A nanobody against a Flavobacteriales RNA-binding protein

A single glutamate stood out on the largely helical site we are looking at, the only acidic side chain among greasy, polar and basic neighbours. It belonged to our target, an RNA-binding protein from Flavobacteriales, or possibly one domain of it.

The target sequence: MKKFRFKESHSVRSIIQKISHNKLLSPGLRKVFLNKVWSNVIGKNVSQYTEYIYIKDNTLFLKINSSVLKQELSYGKDKIIENFNKEVGSNEIKKIIFI

The starting nanobody: EVQLQASGGGFVQPGGSLRLSCAASGATGLVYAMGWFRQAPGKEREFVSAIRILVDETHYYADSVKGRFTISRDNSKNTVYLQMNSLRAEDTATYYCAWRTLNPSGGALTYWGQGTQVTVSS

In silico complex, binder last:
């Protein structure tokens, strides 16, 4: 059914949202989910330099293992925020901080 | 190792046009910027134009070439182009392409082409 398949696509996004907000998920599972979203947004070639990732108070915190890459990503913070929220399907983050 | 082949230079009258190409071969790694520099005899090398591609594709131009030059790339061919219109005598220089990549340790590497001569003269 066409509408059901379209709803299945939204169901996958809805499942992603539930995982990101579920307090019952272990910290490790939330980290895996965030790394997958990050990889989808920025690409595997870039995400491999990400040491860790977490969200707190609508802020995406990123530890990037390259000062060069950190500088280049900082030029595109607004676009990263837009694409991240689009991938998650909600306005999860408003800000990025590189630690 | 990345190797860059620049081509498309030549002799052209003022007001004419040329299109430079820079093709990359070999292992490119994570390419995050590519661009063009030029050097006239007796002068320091100067920035002409660049593309940053890591997050979004963004084009940059030196003030001296804005509105006359257009940088572009072919994603499928590892090639960057410089369309040069309304050429002037002061555009005479050797044009060098450059690619910036991220090495495995997270540091920057810059690769340079051999250069292609552009001469604008009556």
């Amino acid at each position: 059914m066409k509408k059901f398949r379209f709803k299945e696509s939204h169901s996958v996004r809805s499942i992603i949202q539930k995982i990101s907000h579920n307090k019952l998920l272990s910290p490790g599972l939330r980290k895996v989910f965030l790394n997958k979203v990050w990889s989808n947004v920025i690409g595997k070639n870039v995400s491999q330099y990400t040491e860790y990732i977490y969200i707190k108070d609508n802020t995406l915190f990123l530890k990037i293992n390259s000062s060069v890459l950190k500088q280049e990503l900082s030029y595109g913070k607004d676009k990263i925020i837009e694409n991240f929220n689009k991938e998650v399907g909600s306005n999860e983050i408003k800000k990025i901080i590189f630690i | 190792e990345v190797q860059l082949q620049a081509s498309g230079g030549g002799f052209v009258q003022p007001g004419g046009s040329l299109r430079l190409s820079c093709a990359a071969s070999g292992a490119t790694g994570l390419v995050y910027a590519m661009g063009w520099f030029r050097q006239a005899p007796g002068k320091e090398r100067e920035f002409v134009s660049a593309i940053r591609i890591l997050v979004d594709e963004t084009h940059y131009y030196a003030d001296s070439v804005k509105g006359r030059f257009t940088i572009s790339r072919d994603n499928s061919k590892n090639t960057v182009y410089l369309q040069m219109n309304s050429l002037r005598a002061e555009d005479t220089a050797t044009y060098y392409c450059a690619w910036r990549t991220l090495n495995p340790s997270g540091g920057a590497l810059t690769y340079w082409g051999q250069g292609t001569q552009v001469t604008v003269s009556s």

Every structure and outcome here came from computation, and none was checked at the bench. Positions run sequentially along each chain, without an antibody numbering scheme. That glutamate was target E72, and the best design at any moment served as the baseline. Replacements were always in the binder, and the residues they touched were the target's.

Trial 1 changed R to Q at position 52 and L to Y at position 54, both in CDR2. R52 had formed a salt bridge with E72 and leaned on Y75, while L54 touched V46, L69, E72 and L73. The variant was predicted to be far less able to bind. It had no reliable pose, and either the lost charge or the bulkier ring could have been responsible.

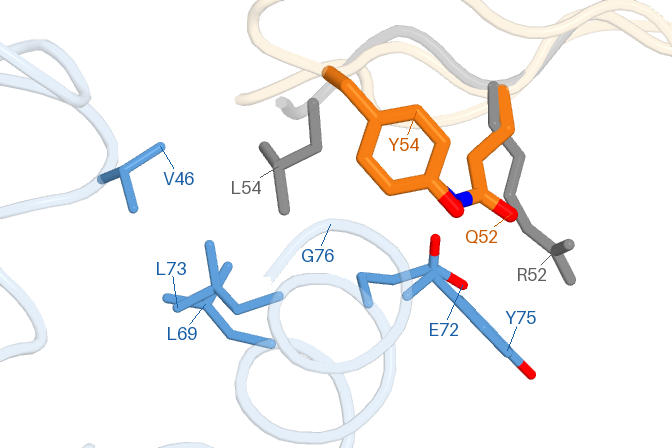
R to Q at 52 and L to Y at 54, overlaid on the earlier pose near target E72 and L73, with old side chains gray, new ones orange and target residues blue. Throughout, dashed lines are the polar contacts of just the one model drawn; the text goes by what most predictions agree on, which may be fewer bonds.

Trial 2 changed L to R at position 54, in that same mostly greasy patch, and D to A at position 56, which had grazed K79. This variant was predicted to bind worse than the baseline. The pose was uncertain; a charge may have sat poorly among the target's leucines.

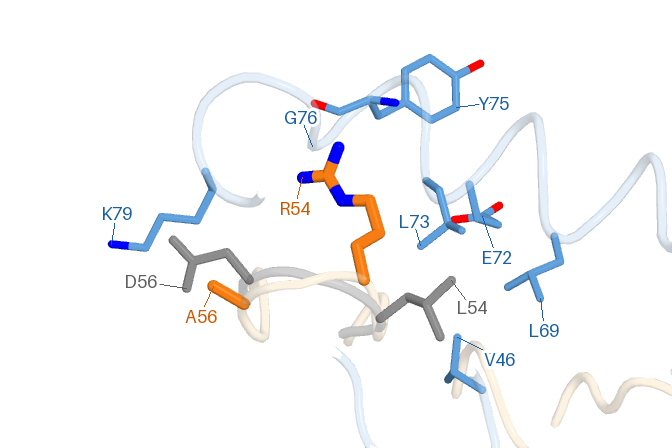
L to R at 54 and D to A at 56, with target L69, L73 and K79.

Trial 3 paired L to R at position 54 with N to G at position 103 in CDR3, where the asparagine had a backbone hydrogen bond to Y49. Relative to the baseline, this was expected to bind far worse. No convincing pose emerged. Glycine might have loosened the loop, but it was never tried alone.

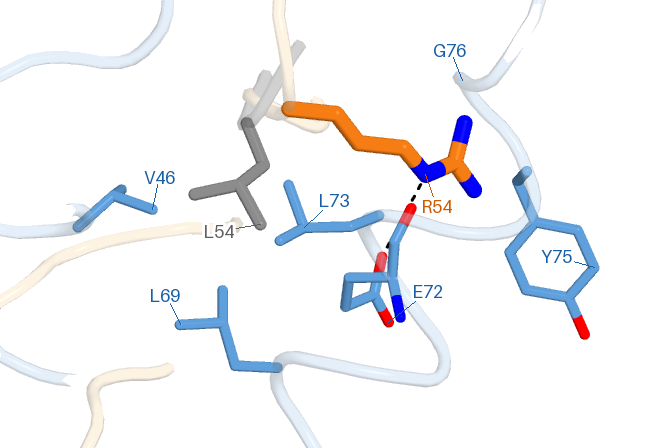
L to R at 54, with target V46, L69, E72 and L73.

Trial 4 changed only D to V at position 56, at the fringe of K79. Predicted binding rose, and this became the baseline. V56 rested against K79, although binder L54 lost touch with L69. A lysine has a long hydrocarbon stem, which valine plausibly suited.

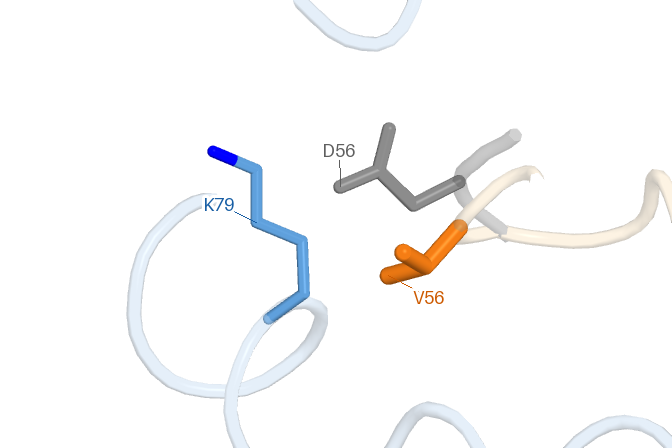
D to V at 56, beside target K79.

Trial 5 changed A to L at position 108, where CDR3 lay against V68. The replacement made predicted binding far weaker. The model could not place the binder with confidence, perhaps because there was room for little more than a methyl group.

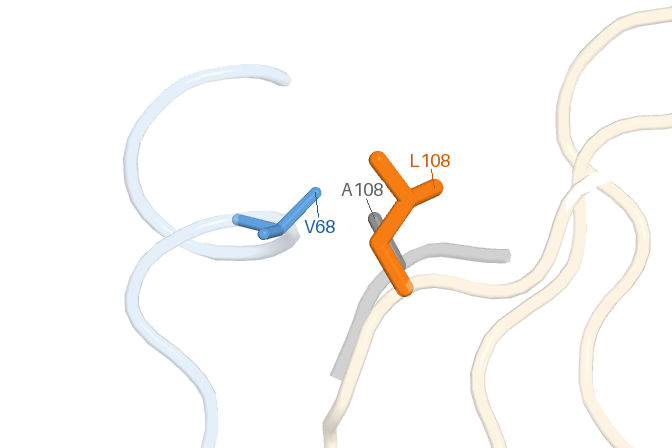
A to L at 108, beside target V68.

Trial 6 changed R to F at position 52, the partner of E72 and Y75. This variant was expected to be much less able to bind, and its pose was unresolved. A phenyl ring cannot pair with a carboxylate, which likely mattered.

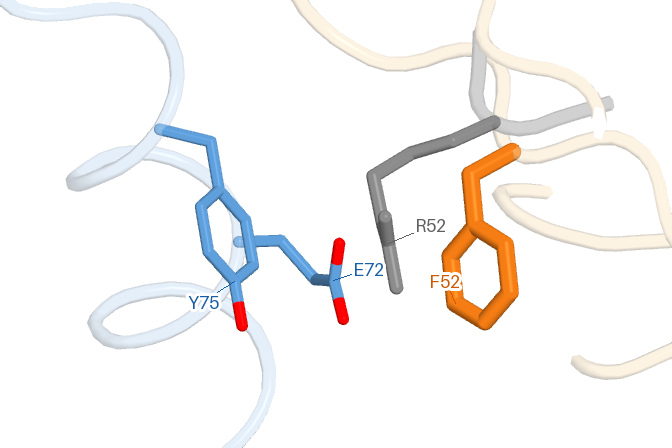
R to F at 52, with target E72 and Y75.

Trial 7 changed T to V at position 101 and L to I at position 102, in CDR3. T101 had no lasting contact, while L102 lay against Y49, V68 and L69. The variant was predicted to bind better than the baseline, and both replacements were carried forward. I102 kept those neighbours and added a backbone hydrogen bond to Y49; V101 still had no regular partner. Either replacement might have settled the loop.

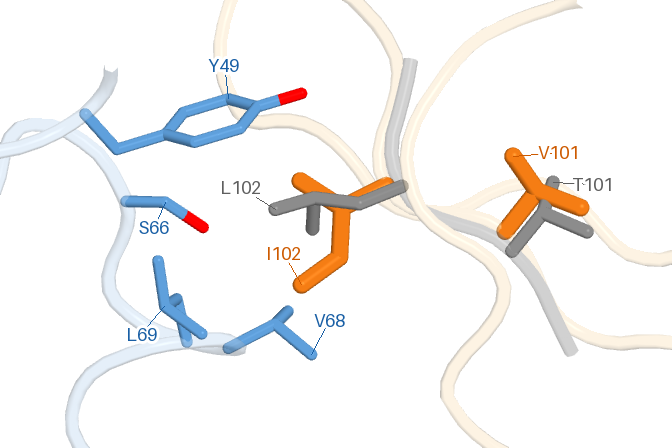
T to V at 101 and L to I at 102, with target Y49, V68 and L69.

Trial 8 changed R to Y at position 52, again beside E72 and Y75. Relative to the baseline, it was expected to bind worse. Y52 touched E72 without the salt bridge or the Y75 contact, while binder L54 regained L69. The hydroxyl may have made tyrosine a more tolerable neighbour for the acid than phenylalanine was.

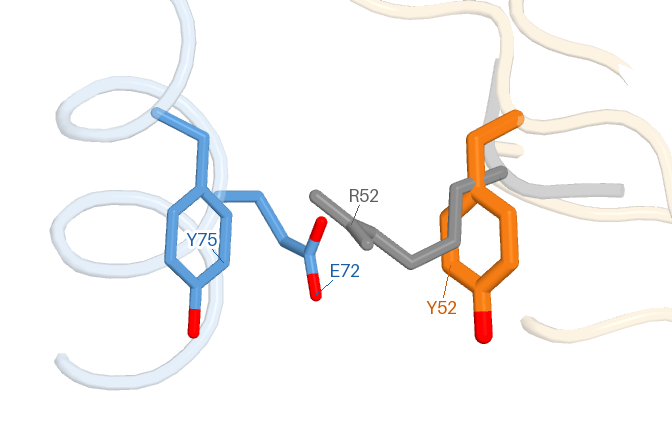
R to Y at 52, with target E72 and Y75.

Trial 9 changed L to N at position 30 in CDR1 and A to V at position 108. L30 had covered V46, Y49 and L69, and A108 had met V68. Predicted binding dropped steeply, with no dependable pose. Lost greasy contact, crowding at V68, or both could explain it.

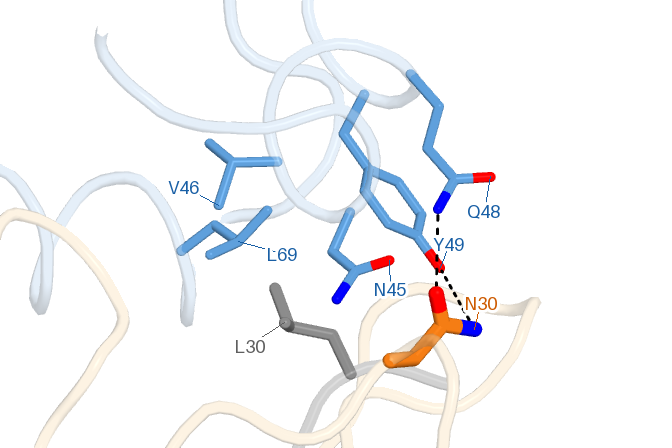
L to N at 30, with target V46, Y49 and L69.

Trial 10 changed Y to N at position 32, where the CDR1 ring had spanned V68 and E72. This made modelled binding far weaker. N32 reached only E72, and a new contact between binder V55 and L73 did not compensate. Asparagine was presumably too small and polar to cover V68.

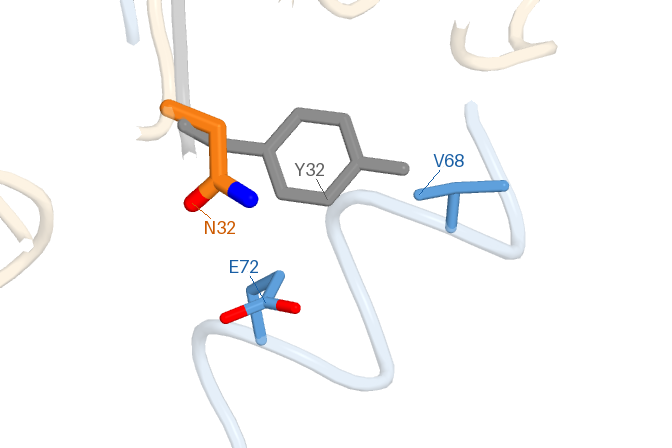
Y to N at 32, with target V68 and E72.

Trial 11 changed L to R at position 30, over V46, Y49 and L69. The variant was predicted to be far less able to bind. It found no trustworthy pose, suggesting that this hydrophobic patch was a poor home for a long, charged side chain.

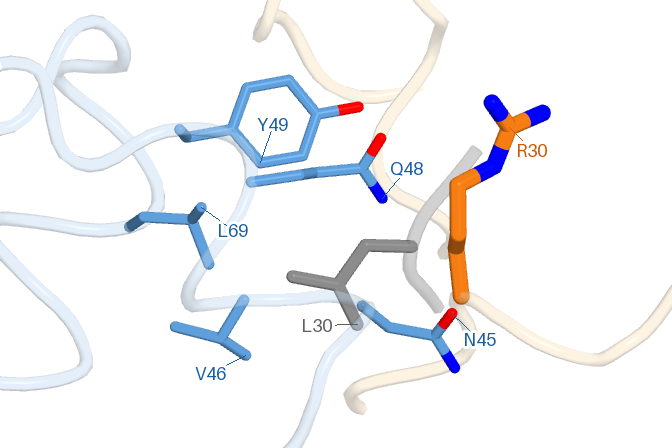
L to R at 30, with target V46, Y49 and L69.

Trial 12 changed L to D at position 30, on that same patch, and R to T at position 52, next to E72 and Y75. This variant was predicted to bind far worse than the baseline. The pose was again in doubt. Each replacement removed chemistry that had matched its surroundings, so neither could be singled out.

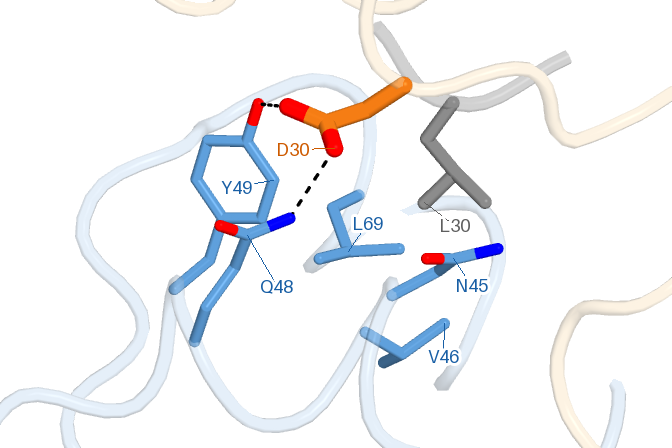
L to D at 30, with target V46, Y49 and L69.

Trial 13 combined R to F at position 52, by E72 and Y75, with V to Y at position 56, against K79. Relative to the baseline, it was expected to bind far worse. Y56 held on to K79, but F52 only brushed E72. Elsewhere, binder L30 gained N45 and L54 gained L69, while Y32 lost V68. Given trial 6, the phenylalanine alone could have accounted for the drop.

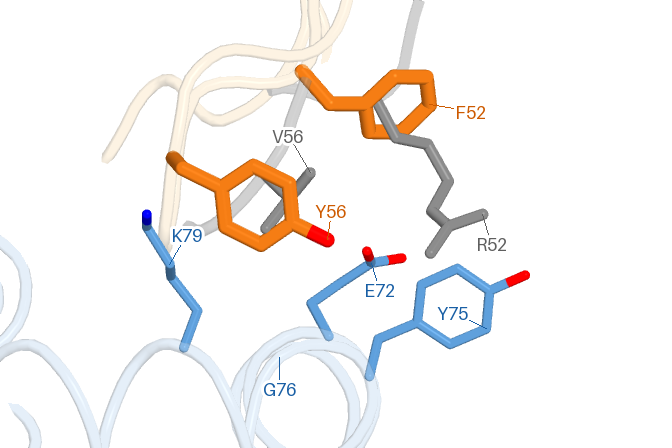
R to F at 52 and V to Y at 56, with target E72, Y75 and K79.

Trial 14 changed A to R at position 33 in CDR1 and I to L at position 53 in CDR2. Neither old residue had touched the target consistently. Predicted binding rose, and the pair entered the baseline. R33 formed a salt bridge with E72, binder L54 lost its contact with that glutamate, and L53 made no persistent contact. The new charge pair was a plausible cause, though it was never isolated.

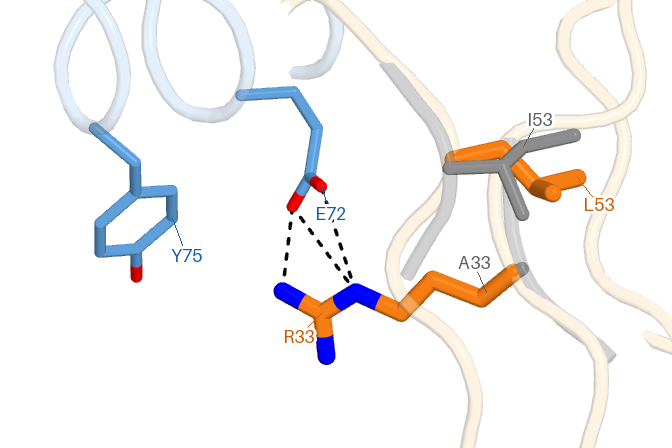
A to R at 33 and I to L at 53, with target E72 and Y75.

Trial 15 changed Y to N at position 32, over V68 and E72, and I to F at position 102, which had nestled among Y49, V68 and L69 and hydrogen bonded to Y49 through the backbone. These made predicted binding far weaker and left no credible pose. The asparagine had already fared badly alone, so we learned little about F102.

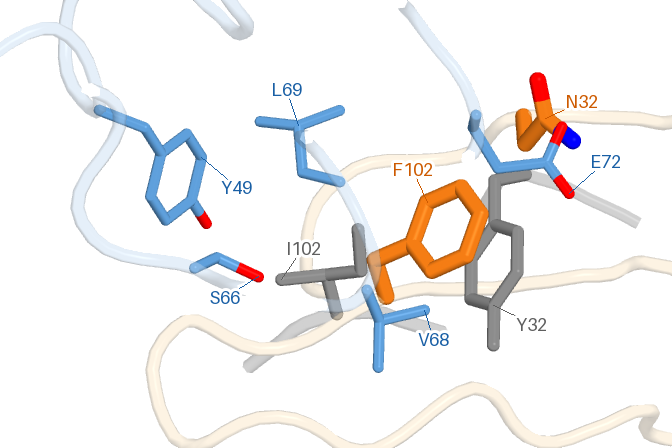
Y to N at 32 and I to F at 102, with target Y49, V68, L69 and E72.

Trial 16 changed V to Y at position 55 and N to F at position 103. V55 had sat against G76, K79 and I80, and N103 had its backbone hydrogen bond to Y49. The variant was expected to be far less able to bind. Y55 reached V41, I42, K79 and I80 and hydrogen bonded to N83, and binder L54 regained E72, but F103 merely skimmed Y49. The lost bond to Y49 may have outweighed the gains, though the contacts did not settle this.

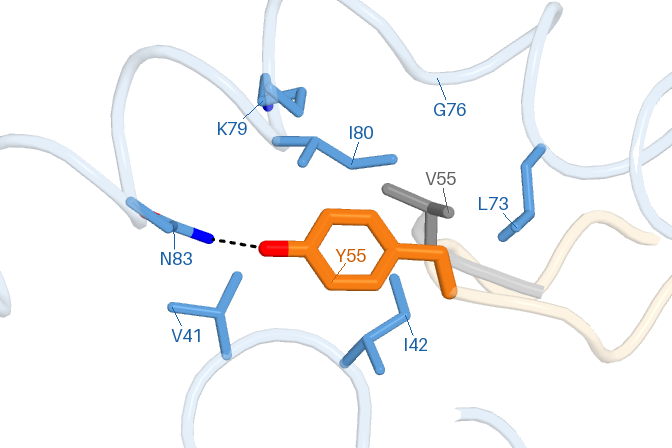
V to Y at 55, with target V41, I42, K79, I80 and N83.

The best design overall was therefore that of trial 14, carrying R33, L53, V56, V101 and I102. It was predicted to bind far better than the start, with moderate confidence in its interface.

Its sequence: EVQLQASGGGFVQPGGSLRLSCAASGATGLVYRMGWFRQAPGKEREFVSAIRLLVVETHYYADSVKGRFTISRDNSKNTVYLQMNSLRAEDTATYYCAWRVINPSGGALTYWGQGTQVTVSS

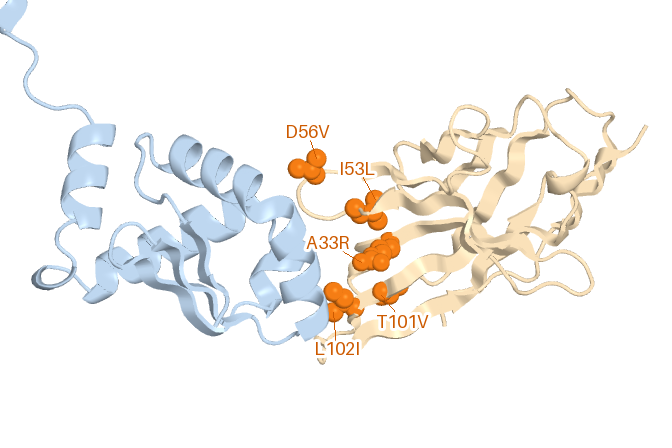
The final complex, with the target pale blue, the binder pale orange and the side chains that differ from the start as orange spheres.

So what did this target want? The predictions favored arginine near target E72. In the final model, binder R33 held the salt bridge and R52 lay against Y75, and every variant that replaced R52 had fared worse. Around that charge they favored hydrophobic cover: binder L30 on target V46 and Y49, Y32 across V68 and E72, I102 among Y49, V68 and L69, V55 by G76 and I80, and V56 along K79. They also favored a close-fitting CDR3, with a small A108 at target V68 and backbone hydrogen bonds from binder I102 and N103 to Y49 and from G106 to S66.

They argued against polar or charged side chains at binder position 30, a small polar one at 32, and extra bulk at 108. Arginine or tyrosine at 54 also looked unpromising, though each was tried only alongside another replacement.